# Reading an Interface: Nanobody Mutations Against a Gp84-like Domain

How does a nanobody hold on to a surface built largely from the edges and faces of β-strands? The target here is a Gp84-like domain-containing protein from an unclassified Fromanvirus, and the sequence shown may be only one domain of it. The site offers small, modestly greasy side chains (T5, T7, V17, V18, A64), strand backbone that can pair with a binder's own, and two acidic residues, D13 and E66. A binder must cover the greasy patches without stranding polar groups, and answer the acids with suitable partners.

Target sequence: MYQLTLTKHHDPDGTLVVTGDSITKLLEAMNEAADRHGYYTTWIEPRSHGNIFRLDDDTEPVGAWEVSKL

The binder is a nanobody, a single antibody domain that makes contact mainly through three loops, CDR1 to CDR3. Residues are numbered sequentially along each chain, not by an antibody scheme.

Starting nanobody: QVQLQESGGGLVQAGGSLRLSCAASGNVFRIVLTGWYRQAPGKERELVASIMKLGITYYADSVKGRFTISRDNAKNTVYLQMNSLKPEDTAVYYCAAIARDDGVIPGVLVRVEKYWGQGTQVTVSS

The two are predicted to dock like this:
């Protein structure tokens, strides 16, 4: 069981958490939702976390994501 | 239930340093993000810095390069190292943690709750 956490740097109260048995499916769902809402994600190291950027202004990350084992 | 206890505040001269500590107890495994906020008299509480479970950090522009947030997992404690302090940094500093609920269902958003410490005063004199 894995936990995906997404946060926005300027609004930590908007932190989202979702769990699942597949890292691949969690990341696919994250990236699909990000694209729908005008964001994209990157990896920091091919591990367990990365940045979230606005598609229309990617000069600075606006948030971050992490995957951890439950 | 998460409890947070801040320490390390005090009076310091401009240009000096302080280290704040935020010790967490209770259901600490469920914490996903810990942040430091500050509130000066007559101002709204503002986010100063935050750290995620795996160590991703964020800093407000006003403190970048001067403040460092860090985590000691063995002690369940988050620190804020404040260097090159200015009178404008005078405020009550609050630790806050965002923790997930216990009721997890795969594929469904998990409820999160925010917990606050009681605050610690930092006063920077000129």
């Amino acid at each position: 069981m894995y936990q995906l956490t997404l946060t926005k740097h300027h609004d930590p109260d908007g932190t989202l958490v979702v769990t699942g048995d597949s890292i691949t499916k969690l990341l696919e769902a994250m990236n699909e939702a990000a694209d729908r809402h005008g964001y994209y994600t990157t990896w920091i190291e091919p591990r367990s976390h990365g940045n979230i950027f606005r598609l229309d202004d990617d000069t600075e990350p606006v948030g971050a994501w992490e995957v951890s084992k439950l | 239930q998460v409890q947070l206890q801040e320490s390390g505040g005090g009076l310091v001269q401009a240009g000096g340093s302080l280290r704040l500590s935020c010790a967490a107890s209770g259901n600490v495994f469920r914490i996903v993000l810990t942040g430091w906020y500050r509130q000066a008299p007559g101002k709204e509480r503002e986010l100063v810095a935050s750290i995620m479970k795996l160590g991703i950090t964020y800093y407000a522009d006003s403190v970048k390069g001067r403040f460092t947030i860090s985590r000691d997992n063995a002690k369940n404690t988050v620190y804020l190292q404040m260097n090159s302090l200015k009178p404008e940094d005078t405020a009550v500093y609050y630790c806050a943690a965002i923790a997930r609920d216990d009721g997890v269902i795969p594929g469904v958003l998990v409820r999160v709750e925010k917990y606050w410490g009681q605050g610690t005063q930092v006063t920077v004199s000129s």

In the starting model, CDR2 lies along target residues near A64 and E66. The long CDR3 runs beside the strand containing V17, its backbone hydrogen-bonding to V17 and T19, while binder K114 forms a salt bridge with target D13. All structures and effects described here are computed, not measured: each effect comes from comparing how a structure prediction model rates the interfaces. Each mutant is built on the best design so far, called the reference.

## I105F and L109F

This mutant carries two CDR3 mutations, I105F and L109F. Together they are predicted to diminish binding, so the reference stays as it is. In the reference, L109 packs against target L16, while I105 only grazes T19. The model gives no reliable placement for either phenylalanine, so the new contacts are unknown. One possible reason is size: aromatic rings may be too bulky for spaces that hold aliphatic side chains. The pair cannot say which ring matters more.

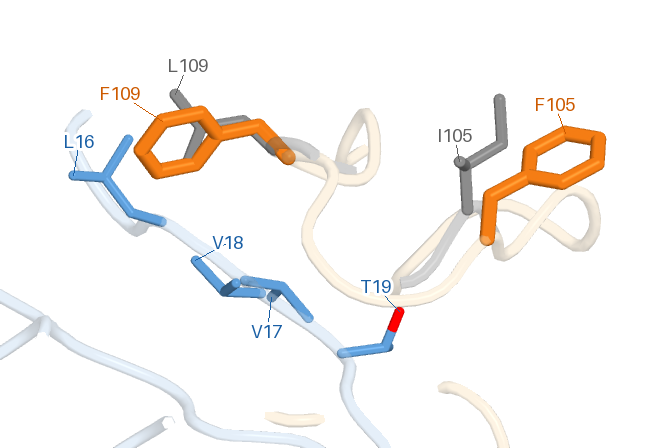
Binder mutations L109F and I105F near target residues L16, V17, V18 and T19, with old side chains in gray, new ones in orange and the target in blue. The close-ups each come from a single predicted structure, whose polar contacts are dashed; only those that persist from model to model count as bonds in the text.

## I56M

The single mutation I56M, in CDR2, is predicted to boost binding, and it is carried forward into the reference. I56 packs on target H49 and A64. M56 keeps both and adds I44, G50 and E66, while its backbone hydrogen-bonds to E66. Nearby, binder M52 now also packs on W65, and the backbone of G55 gains a hydrogen bond to E66. Methionine is longer and more flexible than isoleucine, which probably helps it reach more of this surface.

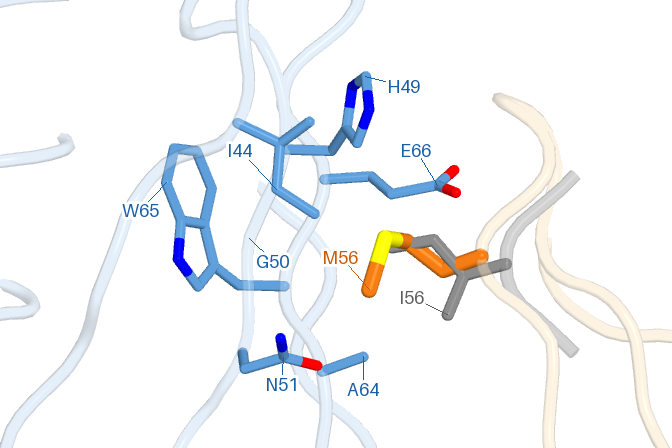
Binder mutation I56M near target residues I44, H49, G50, N51, A64, W65 and E66.

## R111P

R111P changes a CDR3 residue that has no steady contact with the target in the reference. It is computed to be unfavorable and is not kept. P111 does brush against target T15 and L16, but so lightly that these contacts offer little compensation. The mutation removes a positive charge and also stiffens the backbone, and either change may contribute to the loss.

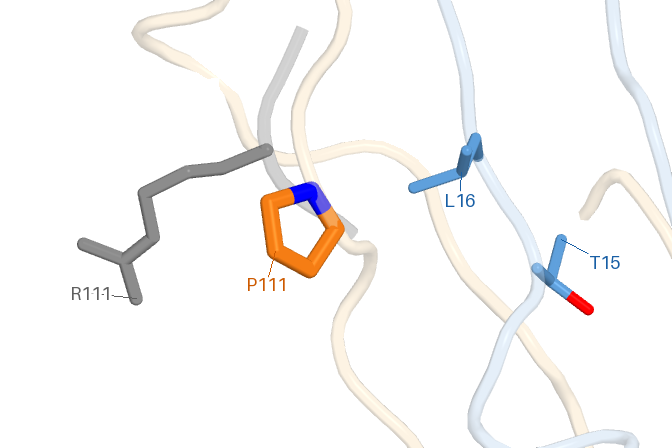
Binder mutation R111P near target residues T15 and L16, with the old binder laid onto the new pose.

## L109Y and K114H

Here two CDR3 positions change at once, L109Y and K114H. The combination is predicted to be very harmful, and the reference is unchanged. L109 starts out packed on target L16, and K114 holds D13 through a salt bridge. Neither new side chain is placed with confidence. Histidine is mostly uncharged at neutral pH, so a weakened attraction to D13 is a plausible part of the problem, but the mutant does not separate that from the effect of tyrosine at 109.

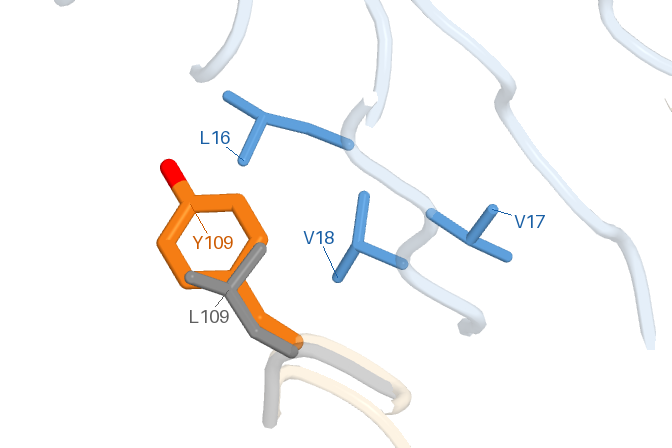
Binder mutation L109Y near target residues L16, V17 and V18.

## V32T and I98V

V32T, in CDR1, is paired with I98V, at the start of CDR3. The model expects this pair to diminish binding strongly, so neither mutation is retained. In the reference, V32 packs on target T5 and V17, and I98 packs on T15. The mutant's pose is too uncertain to show what replaces those contacts. Threonine is close to valine in size but more polar, and valine is smaller than isoleucine, so the pair may simply give up greasy contact.

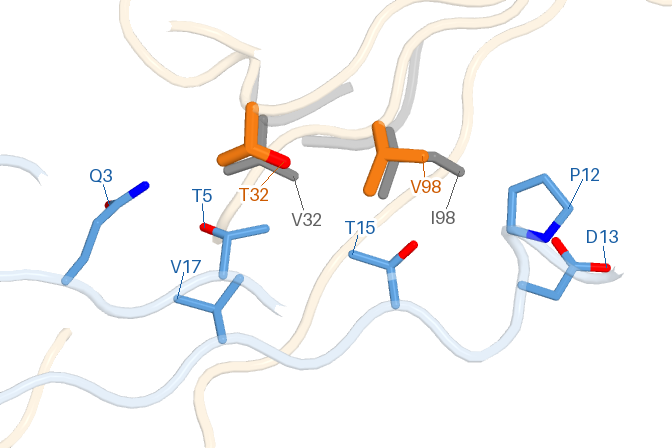
Binder mutations V32T and I98V near target residues Q3, T5, P12, D13, T15 and V17.

## M52W and L54F

Both mutations in this mutant, M52W and L54F, put aromatic rings into CDR2. They are computed to be highly unfavorable together, and the reference stands. M52 packs on target T5, T7, A64, W65 and E66, a broad set of neighbors for one side chain. L54 packs on S48 and E66, and its backbone hydrogen-bonds to E66. The new arrangement is not predicted reliably. Bulk is a reasonable suspect, though the blame cannot be divided between the two rings.

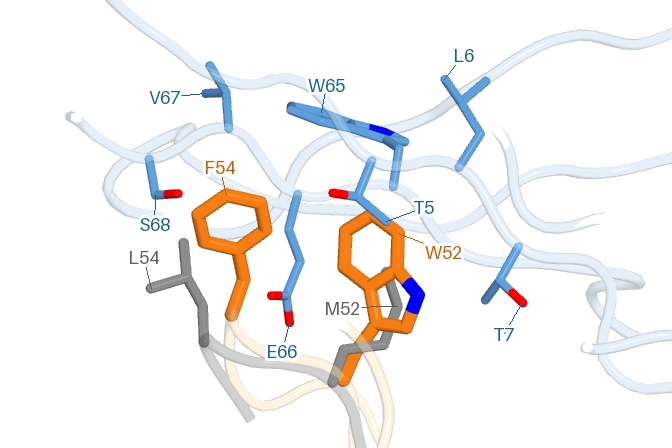
Binder mutations M52W and L54F near target residues T5, L6, T7, W65, E66, V67 and S68, with the mutant laid onto the earlier design's pose.

## K53L and V112T

This mutant joins K53L in CDR2 with V112T in CDR3. The two together are predicted to be helpful, and both enter the reference. The contacts do not explain why. At position 53 the backbone hydrogen bond to target E66 is the same before and after, as expected for a bond that does not depend on the side chain. At position 112, valine's packing on V17 gives way to light touches on T15 and V17. Which mutation brings the benefit remains open.

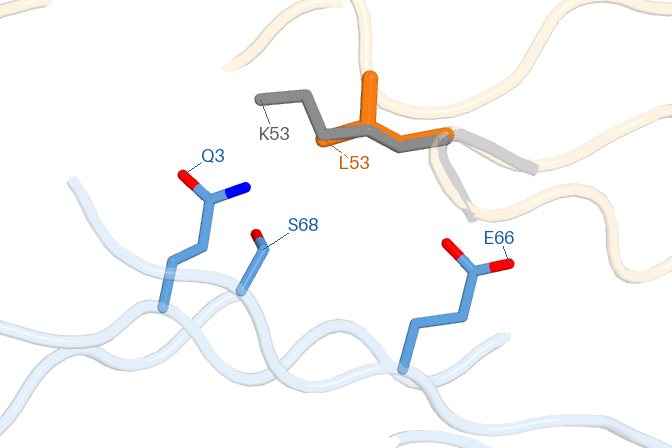
Binder mutation K53L near target residues Q3, E66 and S68.

## R100S and K114E

R100S and K114E both remove a positive charge from CDR3, and the second puts a negative one in its place. The effect on binding is predicted to be strongly harmful, so the mutant is set aside. R100 hydrogen-bonds to target Q3 and packs on V17, while K114 forms the salt bridge with D13. No trustworthy pose shows the new contacts. Glutamate opposite an aspartate should repel rather than attract, which probably contributes, but the loss of R100 could matter as well.

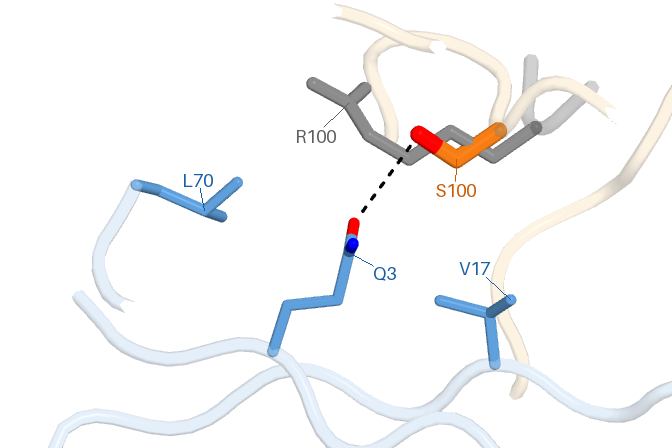
Binder mutation R100S near target residues Q3, V17 and L70.

## M52Q

M52Q replaces one flexible CDR2 side chain with another of similar length but greater polarity. On its own it is predicted to diminish binding by a large margin, and M52 stays. The methionine packs on target T5, T7, A64, W65 and E66; where the glutamine would settle is unclear. Since length hardly changes, the likeliest reason is polarity: an amide gains less than a greasy side chain from being tucked among these neighbors.

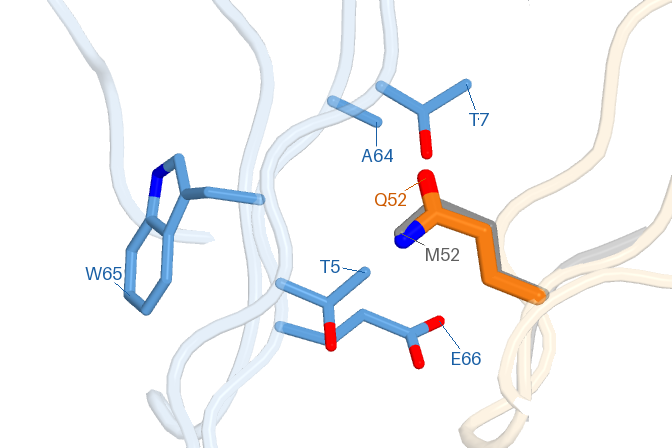
Binder mutation M52Q near target residues T5, T7, A64, W65 and E66.

## I98Q and V110Q

Two greasy CDR3 residues become glutamines in this mutant, I98Q and V110Q. The pair is computed to be favorable and joins the reference. Q98 still packs on target P12 and T15, as I98 did, and its side chain adds a hydrogen bond to the backbone of P12. Q110 keeps its backbone pairing with V17 but loses the valine's packing there. Elsewhere, T112 gains packing on T15 and hydrogen bonds to its backbone, from both its own backbone and its side chain, while L33 stops packing on T7. The new polar contacts may account for the gain, though the separate contributions of the two glutamines are unknown.

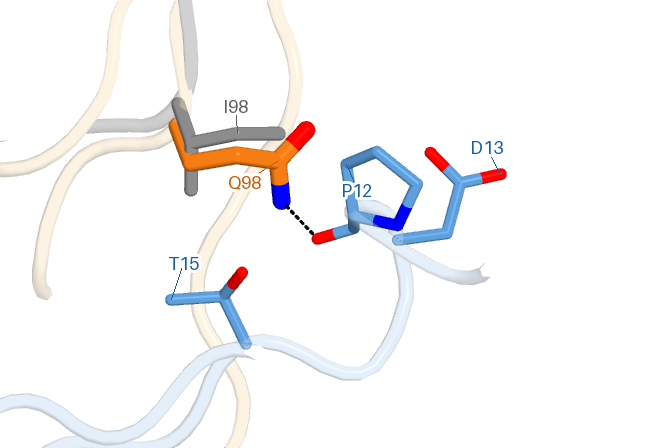
Binder mutation I98Q near target residues P12, D13 and T15.

## Q110V and R111N

Q110V restores the earlier valine, and R111N alters its CDR3 neighbor. Together they are predicted to be harmful, so the reference keeps Q110 and R111. The listed contacts barely move: position 110 still pairs through its backbone with target V17, and position 111 still packs on L16. The contacts therefore do not account for the result. Loss of the arginine's positive charge is one possibility, and it would also fit the earlier result with proline at 111.

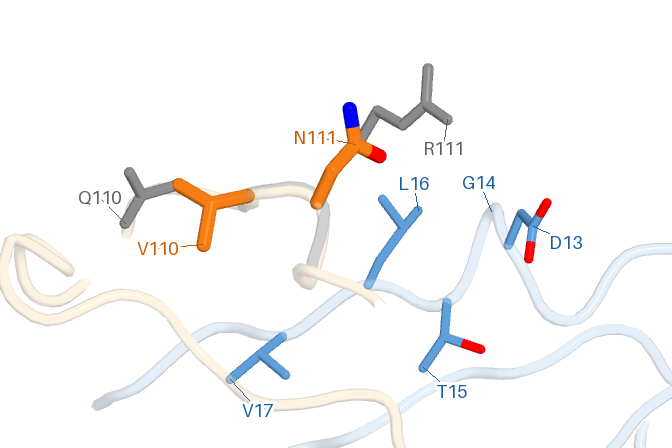
Binder mutations Q110V and R111N near target residues D13, G14, T15, L16 and V17.

## L54T

L54T, a lone change in CDR2, is predicted to diminish binding, and leucine remains. At first sight the threonine does well: it keeps the backbone hydrogen bond to target E66 and the packing there, and adds a further hydrogen bond to E66. The neighbors pay for it, however. The backbones of G55 and M56 both lose their hydrogen bonds to E66, and M56 no longer packs on A64. The smaller, more polar side chain may support this stretch of the loop less well.

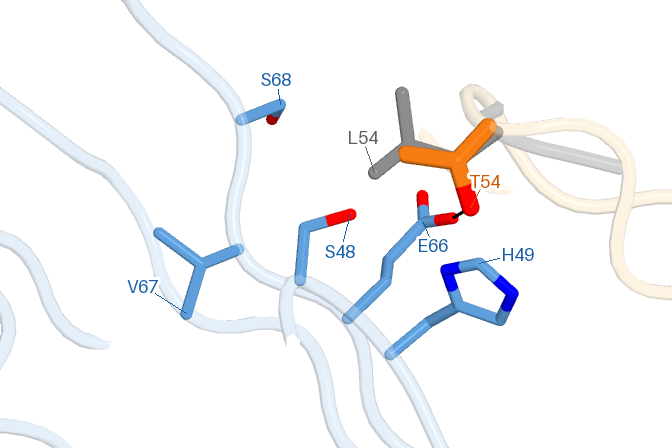
Binder mutation L54T near target residues S48, H49, E66, V67 and S68.

## M56I and Q110V

Both mutations here, M56I and Q110V, return a position to its starting residue. The double reversal is computed to be unfavorable, so M56 and Q110 stay. I56 retains only its packing on target H49 and A64, losing I44, G50, E66 and the backbone hydrogen bond. M52 also gives up A64 and W65, and G55 loses its backbone bond to E66. Position 110 keeps its backbone pairing with V17. The shorter, stiffer side chain at 56 is a likely contributor, in line with the earlier single mutation there, but valine at 110 may add to the loss.

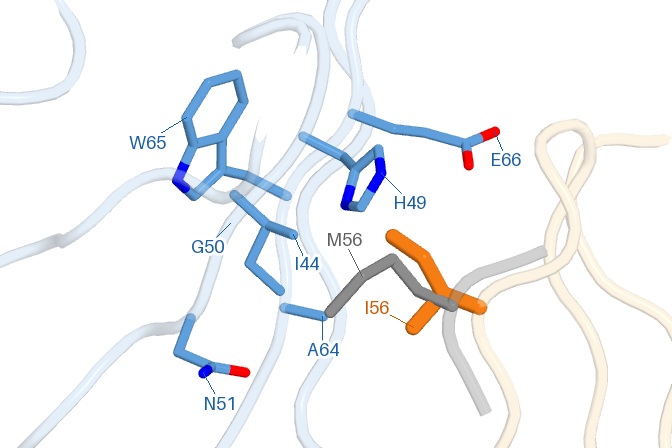
Binder mutation M56I near target residues I44, H49, G50, N51, A64, W65 and E66.

## R100F

R100F swaps a long, charged CDR3 side chain for a greasy ring. The predicted effect is a large drop in binding, and the arginine is kept. F100 packs on target Q3 and V17, so it is hardly short of contacts. What disappears is the hydrogen bond to Q3. A phenyl ring cannot replace that bond or the arginine's charge, and this probably outweighs the extra packing.

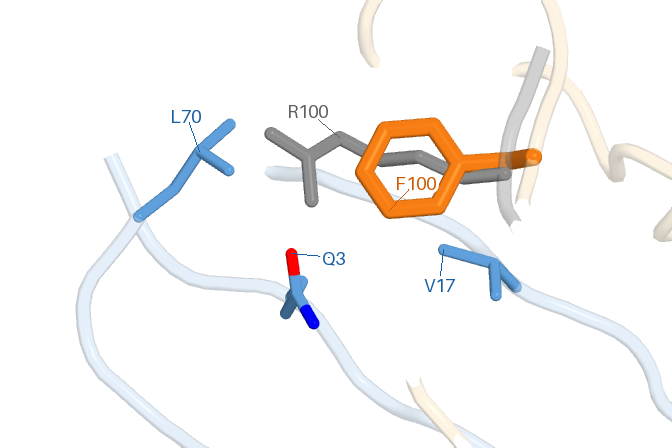
Binder mutation R100F near target residues Q3, V17 and L70.

## L53K and Q98I

L53K in CDR2 and Q98I in CDR3 each restore a starting residue. Reversing both is predicted to be severely harmful, and neither is adopted. K53 makes the same backbone hydrogen bond to target E66 as L53. I98 packs on T15 but loses P12 altogether, including the hydrogen bond to its backbone. T112 loses its hydrogen bonds to T15, and L109 its packing on V18; L33 regains T7 and Q110 packs on V17. Isoleucine's inability to hydrogen-bond through its side chain may explain part of this, but lysine's share is unresolved.

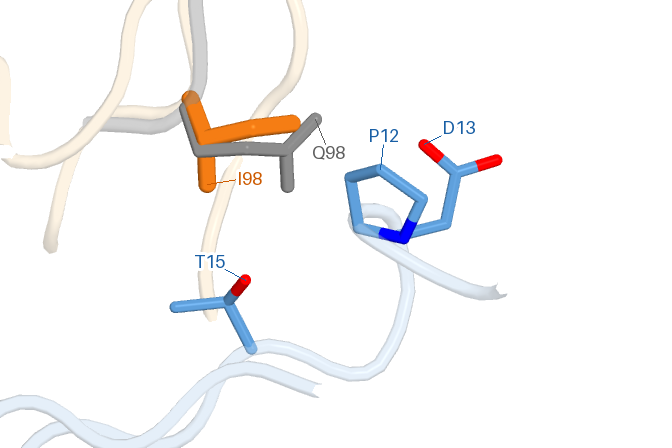
Binder mutation Q98I near target residues P12, D13 and T15.

## R100Y

R100Y tries a ring that carries a polar hydroxyl. It is still predicted to be harmful, though less so than phenylalanine at the same position, and R100 remains. Y100 hydrogen-bonds to target Q3 and packs on both Q3 and V17, while L109 loses its packing on V18. Keeping the hydrogen bond may soften the damage, yet it does not make tyrosine an equal substitute; the missing positive charge could be one reason.

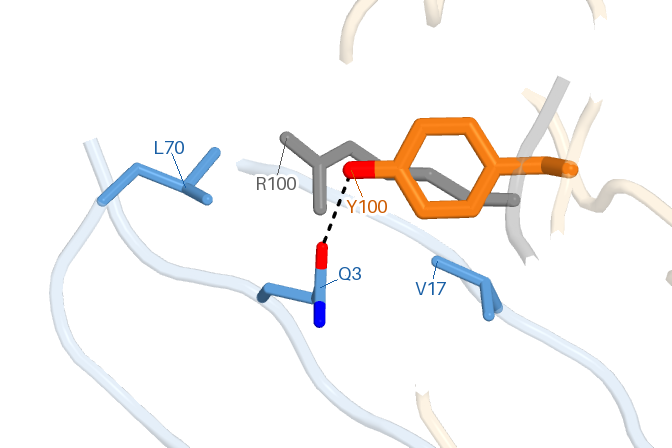
Binder mutation R100Y near target residues Q3, V17 and L70.

## V108A

V108A trims a small CDR3 side chain to a smaller one. It is predicted to be harmless, with binding about the same, and the reference keeps its valine. V108 only skims target V17 and V18, and A108 touches those and T19 just as lightly. A side chain with so little contact probably has little to lose.

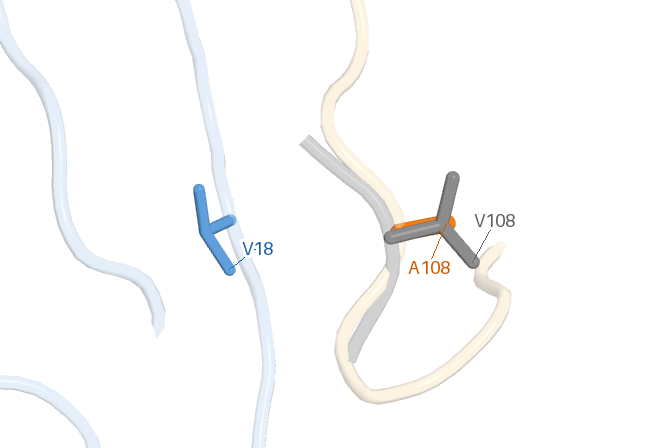
Binder mutation V108A near target residue V18.

## I105E and T112Q

The CDR3 mutations I105E and T112Q are made together. They are computed to be strongly unfavorable, leaving the reference in place. E105 gains a backbone hydrogen bond to target T19. Q112 keeps its side-chain hydrogen bond to the backbone of T15 and packs on T15 and V17, but the backbone pairing with T15 is lost. Packing also disappears between Q98 and T15, L109 and V18, and K114 and D13. The longer side chain at 112 may disturb its surroundings, while the new negative charge at 105 is another candidate.

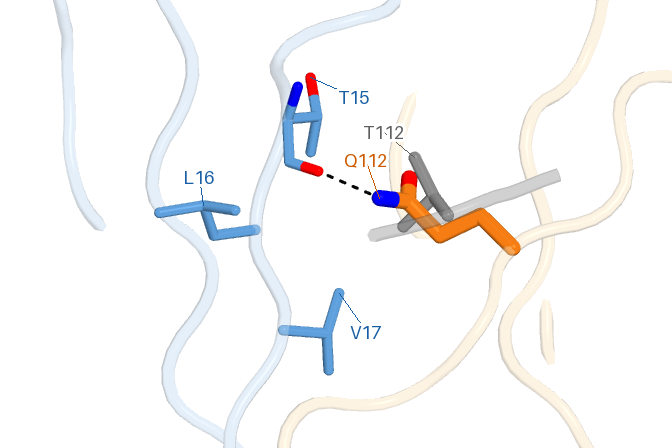
Binder mutation T112Q near target residues T15, L16 and V17.

## The Final Design

The overall best design is the last reference, which differs from the start by K53L, I56M, I98Q, V110Q and V112T. It is predicted to bind far better than the starting nanobody, and its modelled interface is held with moderate confidence.

Final nanobody: QVQLQESGGGLVQAGGSLRLSCAASGNVFRIVLTGWYRQAPGKERELVASIMLLGMTYYADSVKGRFTISRDNAKNTVYLQMNSLKPEDTAVYYCAAQARDDGVIPGVLQRTEKYWGQGTQVTVSS

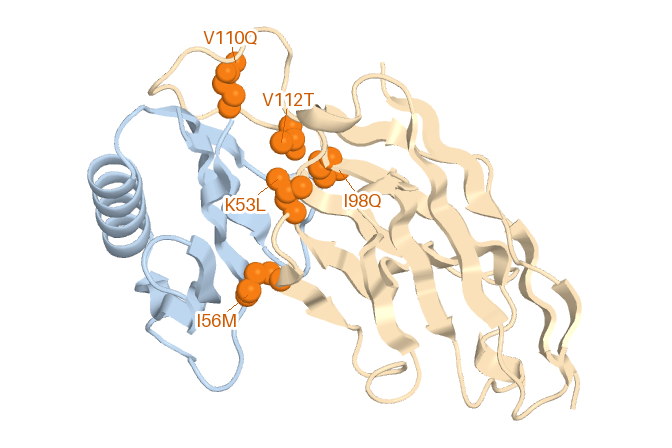
The whole final complex, with the target in pale blue, the binder in pale orange and the side chains that differ from the start as orange spheres.

## What This Target Wants From a Binder

The predictions favor a CDR2 that meets the target around A64 and E66 with flexible, greasy side chains. Methionine is the best residue tried at both 52 and 56. Position 52 tolerates neither glutamine nor, in a pair, tryptophan; position 56 does better with methionine than with isoleucine. Leucine is preferred to threonine at 54, even though threonine adds a hydrogen bond. Around these side chains, the loop's backbone hydrogen bonds to E66 are worth preserving.

In CDR3, the predictions favor arginine at 100, facing Q3 and V17: phenylalanine costs much, tyrosine less. Lysine at 114 suits the acidic D13, and both replacements fail, though each came with another mutation. Leucine at 109, near L16 and V18, likewise outperforms aromatic rings only in paired tests. Glutamine at 98 can reach the backbone of P12, and threonine at 112 that of T15, but their individual benefits are not isolated; nor are those of leucine at 53 and glutamine at 110. Position 108 appears forgiving, at least toward alanine.

The things to avoid are polar replacements for the methionine at 52, loss of positive charge near D13, and changes that disrupt the backbone pairing of CDR3. A new contact is not enough by itself: several mutants gain one and are still predicted to bind less well, often as neighboring contacts fall away.